Biochemist: A histidine stands among the alanines of a helix in our target, a recombinase domain-containing protein from unclassified Massilia. An 81-residue minibinder is modelled against that helix.

The target is MTKEITPKLAHFAAMNAIKIARADKFALSLQAQIEELKASELTPHQMAHELNERGYRTPRRHYWTYKSVQDVCARLDAITKTAVDTANAADATTSF

The starting binder is SIAAQLRRAEQLFKRLVTAVLLQRHGLISAADVERVRASVIAGLASLSPEVRDAMIVPIDNLLRDPDGDPESDRNDRAFLQ

Predicted structure:
Amino acid sequence: MTKEITPKLAHFAAMNAIKIARADKFALSLQAQIEELKASELTPHQMAHELNERGYRTPRRHYWTYKSVQDVCARLDAITKTAVDTANAADATTSF
Amino acid sequence: SIAAQLRRAEQLFKRLVTAVLLQRHGLISAADVERVRASVIAGLASLSPEVRDAMIVPIDNLLRDPDGDPESDRNDRAFLQ
């Protein structure tokens, strides 16, 4: 005997997709701060120190470390690439 | 199978989540989001009506956000909640 719970499972699948995107959302919320610190030519260790001094914390509310700064920078780089690829696909479709 | 179709629906929905997020941060245009939405809808149409119809509410909820007003821009410390 089969129970049809497809709407619940679809809802969980949608929530899982949103949950996976949470890291991208967090990284984007810091994009301006990260770009400012990069423009000041800080090392990742110096960037972690500055983020902590300004009261920023990671999503799990830990202090920033060299590694967590590298991780968020890599994520922002990947997000930028995705945005370029998405916009280029649009241009290719509508361009003459 | 339903499980495989749900995994496919999740993948399609994630593409739309990402596009909305990018548009809210000014990285892609609203037209780009609409094209992604159309692609996701087309992908869902290839699945059973049961799975396709179950995704309507999540998609509608995702798209109701205010245009051009990223949630994270309200406060530098929004993630400290």

Structural biologist: Every structure and binding effect here, however plausible, is computed rather than measured. Each mutant carries replacements in the parent, meaning the best binder so far.

Biochemist: Ala54, in binder helix 3, grazes target Thr6, Pro7 and Ala10. Tell me what A54L does to affinity.

Structural biologist: It lowers predicted affinity, and no reliable pose emerges. Leucine may be too bulky so close to the target helix.

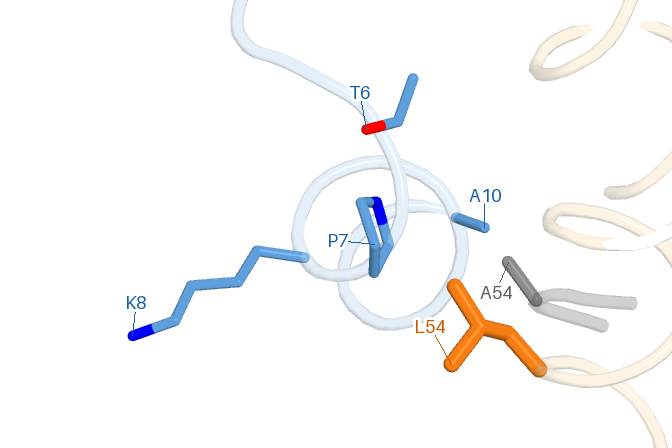
A54L near target Thr6, Pro7, Lys8 and Ala10, with the old side chain gray, the new orange and target residues blue. Dashes in these pictures mark polar contacts in a single prediction; only those that persist from model to model count as bonds in the text.

Biochemist: Leu6 in helix 1 rests on target Leu9 and Ala10; Ser72 in helix 4 has no steady contact. In which direction do L6R and S72D push binding?

Structural biologist: Downward, in the prediction, with the pose uncertain. Arginine may suit that nonpolar patch poorly, but either replacement could be responsible.

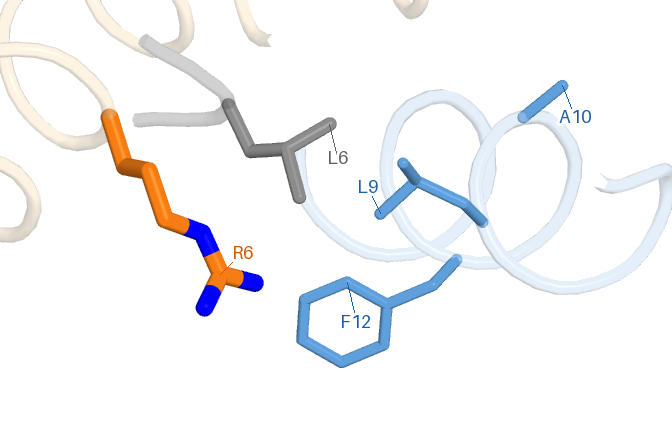
L6R beside target Leu9, Ala10 and Phe12.

Biochemist: Val17 in helix 1 brushes target Ile18 and Ala21; Leu80 in helix 4 has no lasting contact. Do V17S and L80Q make a better or worse binder?

Structural biologist: A worse one, as modelled, without a dependable pose. Both remove hydrophobic surface, which might support the interface or the fold.

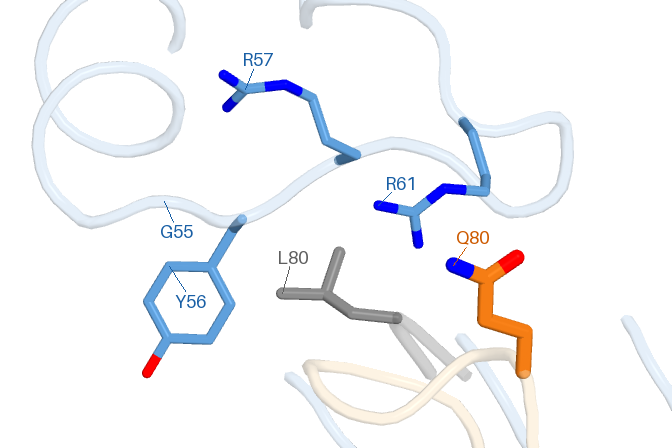
L80Q overlaid on the parent's pose, near target Gly55, Tyr56, Arg57 and Arg61.

Biochemist: In helix 1, Phe13 lies against target Ala14, Ala17 and Ile18, and His25 against target Leu28. If the binder carried F13A and H25M, would binding get stronger?

Structural biologist: No, it is predicted to weaken, and the placement becomes unclear. Losing the ring probably leaves a hollow, though H25M may contribute.

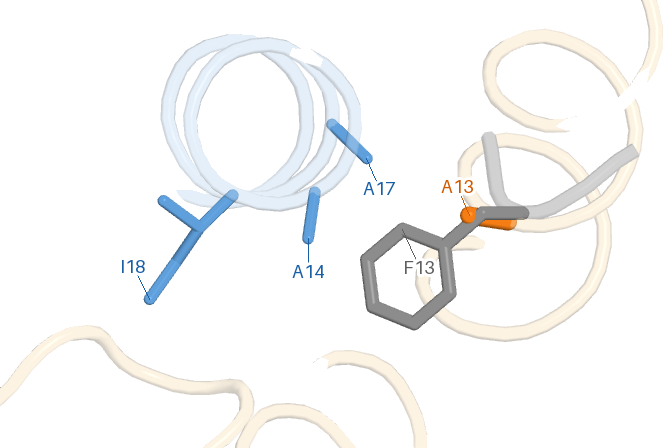
F13A facing target Ala14, Ala17 and Ile18.

Biochemist: Lys14 in helix 1 skims target Ala17 and Ile20; Pro58 in helix 3 sits on target Ala14. What do K14Q and P58E do to affinity?

Structural biologist: They raise predicted affinity greatly, and this mutant becomes the parent. Glu58 keeps the Ala14 contact and hydrogen-bonds to target His11. Gln14 settles onto target Ala17 and Ile20, and binder Val17 onto target Ile18. The hydrogen bond and removing a helical proline may both help, but this pair cannot apportion credit.

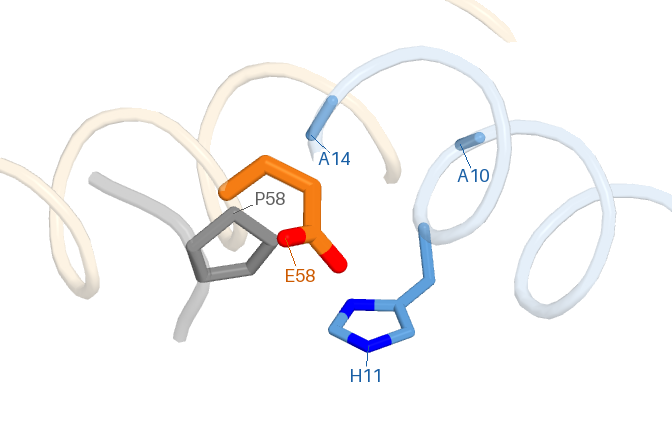
P58E with target Ala10, His11 and Ala14.

Biochemist: Val17 now meets target Ile18, while Ala54 still grazes target Thr6, Pro7 and Ala10. Which way do V17F and A54I push binding?

Structural biologist: Sharply downward, by prediction. Phe17 contacts target Ile18 and Ala21, and Ile54 target Pro7 and Ala10, but binder Arg35 leaves target Ala90. As with A54L, extra bulk may spoil the fit.

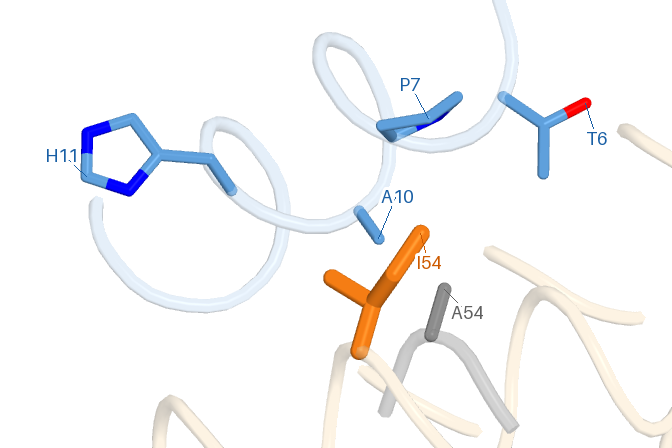
A54I beside target Thr6, Pro7, Ala10 and His11.

Biochemist: Arg24 in helix 1 lies near the similarly charged target Lys25; loop residue Leu27 brushes target Leu28, Ile79 and Ala83. Is the binder better or worse with R24Y and L27Q?

Structural biologist: Much worse, computationally, with no trustworthy pose. Any relief of repulsion is perhaps outweighed by putting polar glutamine beside a nonpolar patch.

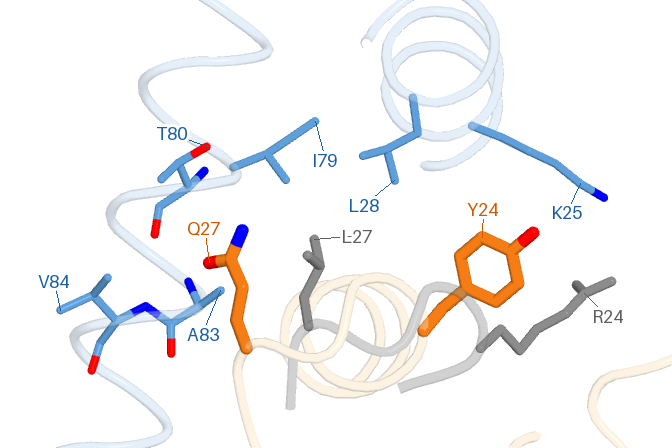
R24Y and L27Q overlaid on the parent's pose, near target Lys25, Leu28, Ile79 and Ala83.

Biochemist: In helix 1, Glu10 touches target Ala13 and hydrogen-bonds to target Asn16; Leu21 lies against target Asp24, Lys25 and Leu28. Would E10D with L21S strengthen binding?

Structural biologist: No, predicted binding weakens greatly. Asp10 keeps only Ala13, and Ser21 scarcely reaches Lys25 and Leu28. Binder Gln14 leaves target Ile20, and binder Asp73 loses its salt bridge to target Lys25. Both new side chains may be too short.

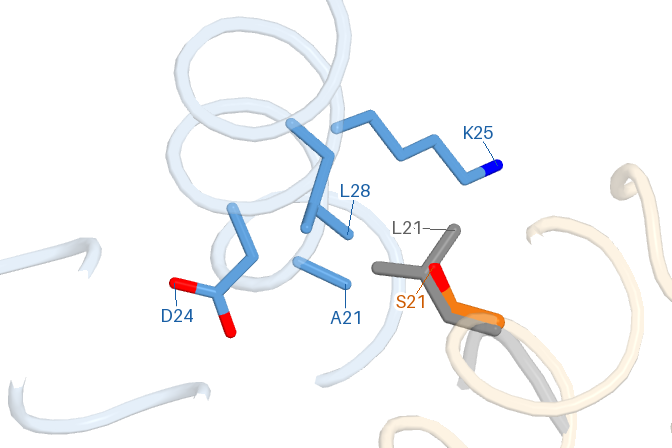
L21S opposite target Ala21, Asp24, Lys25 and Leu28.

Biochemist: Glu58 engages target His11 and Ala14. Tell me what E58A does to affinity.

Structural biologist: It lowers computed affinity. Ala58 loses His11 and only skims Ala14. The Asp73 salt bridge goes too, despite new packing elsewhere. This suggests that glutamate itself contributes, beyond displacing proline.

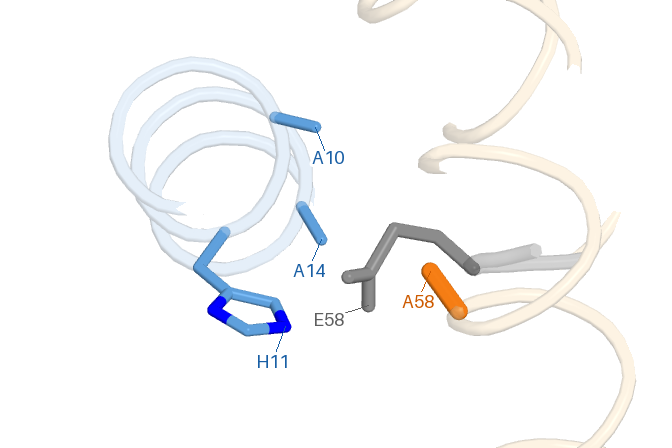
E58A with target Ala10, His11 and Ala14.

Biochemist: Back to Leu6, on target Leu9 and Ala10. In which direction does L6A push binding?

Structural biologist: Nowhere much, in the model, so the parent stays. The pose shifts, Ala6 grazes target Ala13, and binder Glu10 picks up target Ala17. Leucine seems dispensable, so the earlier loss with L6R and S72D more likely reflects what they introduce.

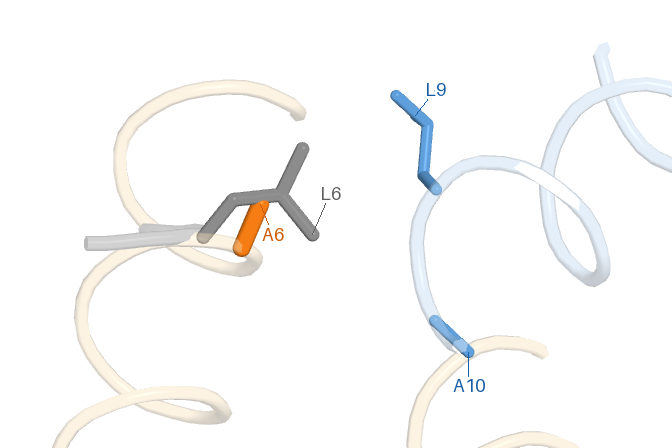
L6A beside target Leu9 and Ala10.

Biochemist: Glu58 hydrogen-bonds to target His11, and Phe79 in helix 4 just reaches target Arg60. Do E58Y and F79V make a better or worse binder?

Structural biologist: A worse one, by prediction. Tyr58 keeps that bond and covers target Ala10, His11 and Ala14, but the pose shifts, Val79 has no steady partner and the Asp73 bridge disappears. Glutamate's charge or the Phe79 ring may matter.

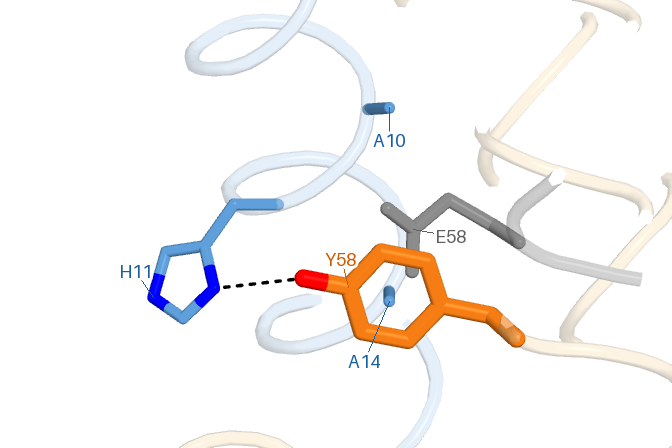
E58Y with target Ala10, His11 and Ala14.

Biochemist: Glu10 contacts target Ala13 and Asn16. If the binder carried E10P, would it bind more strongly?

Structural biologist: No, it is expected to bind far more weakly. Pro10 retains only Ala13, and the pose moves, rearranging nearby packing. Proline gives up the Asn16 hydrogen bond and probably distorts helix 1.

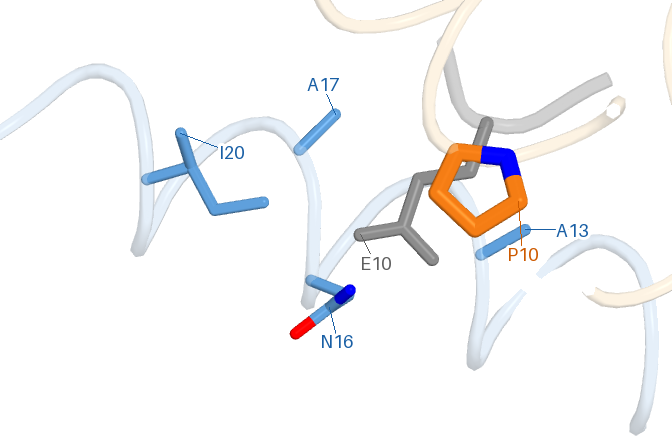
E10P near target Ala13, Asn16, Ala17 and Ile20.

Biochemist: In this parent, Phe13 covers target Ala14 and Ala17, and Phe79 brushes target Arg60. What do F13K and F79Y do to affinity?

Structural biologist: They cut predicted affinity severely, leaving no credible pose. Burying lysine's charge against alanines is the likelier cause, although it is not isolated.

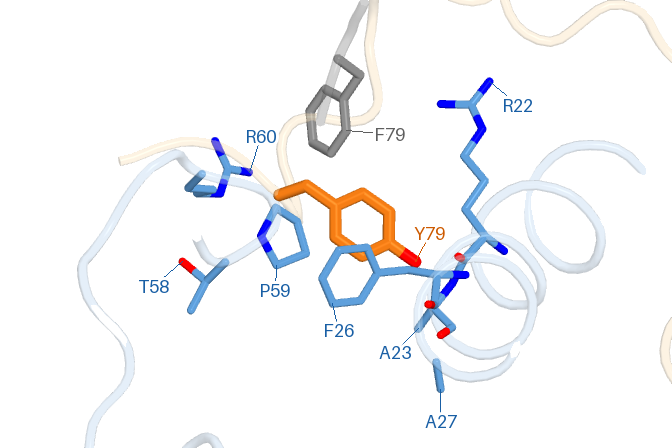
F79Y overlaid on the parent's pose, near target Arg22, Phe26, Pro59 and Arg60.

Biochemist: With Phe13 on those same alanines, which way does F13Y push binding?

Structural biologist: Predicted binding stays about level, and the parent is kept. Tyr13 covers both alanines, though the Asp73 bridge is lost. Their small side chains apparently leave room for either flat ring.

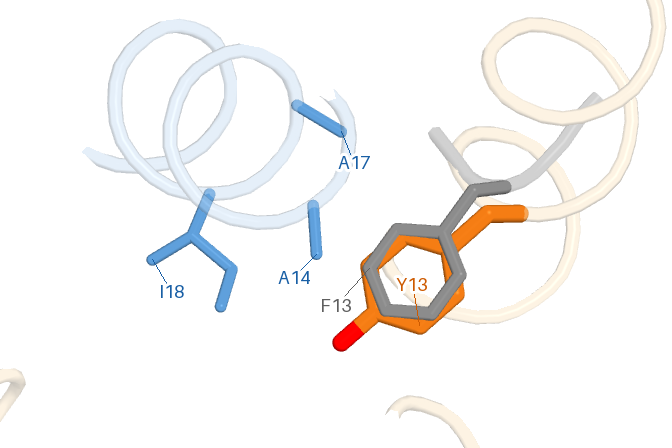
F13Y facing target Ala14, Ala17 and Ile18.

Biochemist: Take Glu10, bonded to target Asn16, together with Phe13 on the alanines. Is the binder better or worse with E10Y and F13I?

Structural biologist: Far worse, as computed, and it has no settled placement. Plausibly tyrosine fits the polar contact poorly, while branched isoleucine cannot mimic a ring.

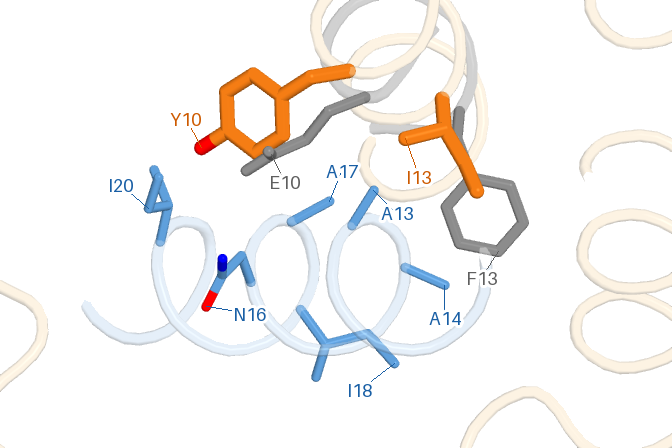
E10Y and F13I near target Ala13, Ala14, Asn16 and Ala17.

Biochemist: Asp32 in helix 2 lightly touches target Thr86, Ala87 and Ala90. Would D32L strengthen binding?

Structural biologist: No, modelled binding stays about the same, so the parent stands. Leu32 nestles against Thr86 and Ala87, but binder Leu22 and Ile28 lose target Thr82 and Thr86, respectively. The gains and losses may cancel.

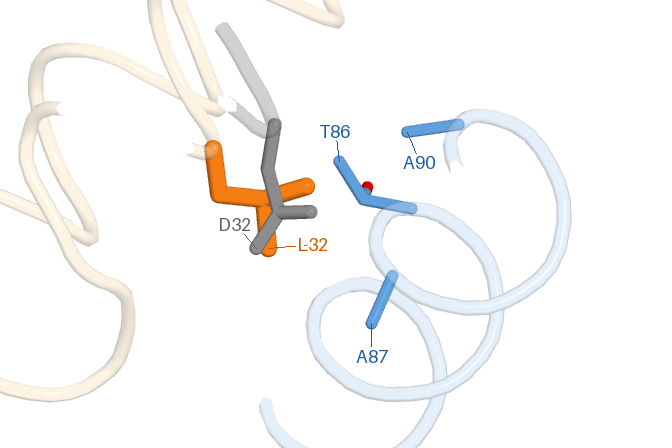
D32L beside target Thr86, Ala87 and Ala90.

Biochemist: Ile2, at the start of helix 1, has no steady target contact. Tell me what I2E does to affinity.

Structural biologist: It raises predicted affinity, making this mutant the parent. Glu2 has no steady partner either, so contacts do not explain the gain. Glutamate might stabilize the helix's amino end.

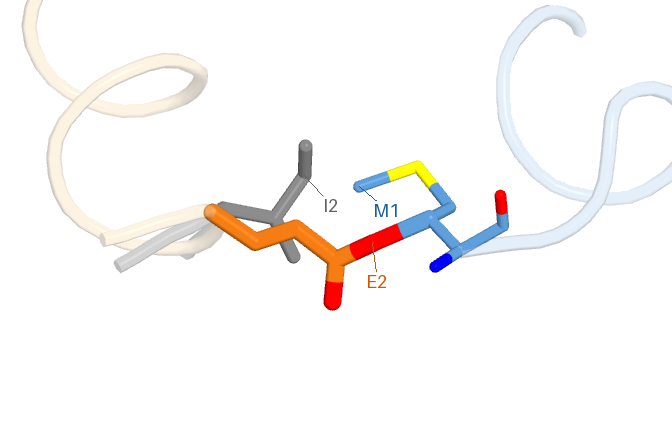
I2E with target Met1.

Biochemist: Here Glu10 meets target Ala13 and Asn16, and Phe13 covers target Ala14, Ala17 and Ile18. In which direction do E10A and F13M push binding?

Structural biologist: Steeply downward, in the prediction. Ala10 only grazes Ala13, Met13 keeps the alanines but loses Ile18, and the pose shifts. Losing the hydrogen bond, the ring or both probably accounts for it.

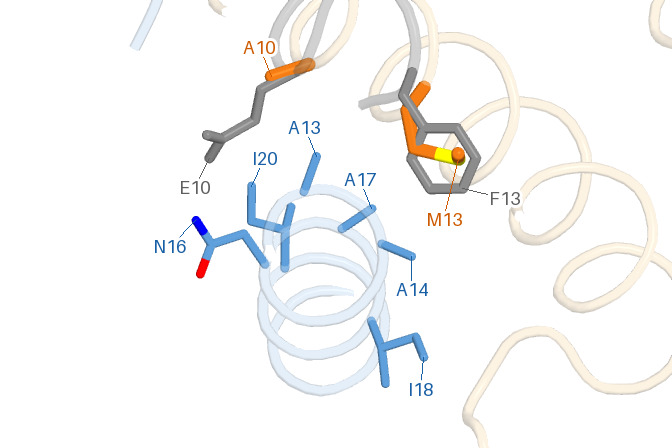
E10A and F13M near target Ala13, Ala14, Asn16, Ala17 and Ile18.

Biochemist: Which design is best overall?

Structural biologist: The one carrying I2E, K14Q and P58E. It is predicted to bind far better than the starting binder, with a confidently modelled interface.

Its sequence is SEAAQLRRAEQLFQRLVTAVLLQRHGLISAADVERVRASVIAGLASLSPEVRDAMIVEIDNLLRDPDGDPESDRNDRAFLQ

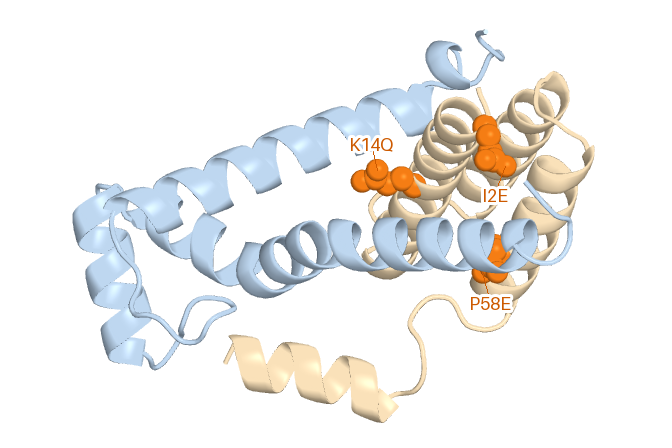
The final complex, with the target pale blue, the binder pale orange and side chains that differ from the start as orange spheres.

Biochemist: So what does this target want from a binder?

Structural biologist: The predictions favor a close fit over its alanine-rich helix, with polar partners alongside. That means an aromatic ring at binder position 13, phenylalanine or tyrosine, over target Ala14 and Ala17. It also means glutamate at 10 to reach target Asn16, and glutamate at 58 for target His11.

The favored design also sets Gln14 on target Ala17, Val17 on target Ile18, and Leu21 and His25 on target Leu28. Binder Leu22 and Ile28 cover target Ala83, Asp67 and Asp73 pair with target Lys25, and Phe79 meets target Pro59 and Arg61. None of these is replaced alone, so their individual worth is less certain. Away from the interface, glutamate is preferred to isoleucine at binder position 2, while positions 6 and 32 tolerate some change.

The predictions argue against bulk at binder position 54 and proline at 10. On the evidence of paired replacements, they also discourage shortening Glu10, removing the ring at 13, or putting polar side chains at 17, 21 and 27.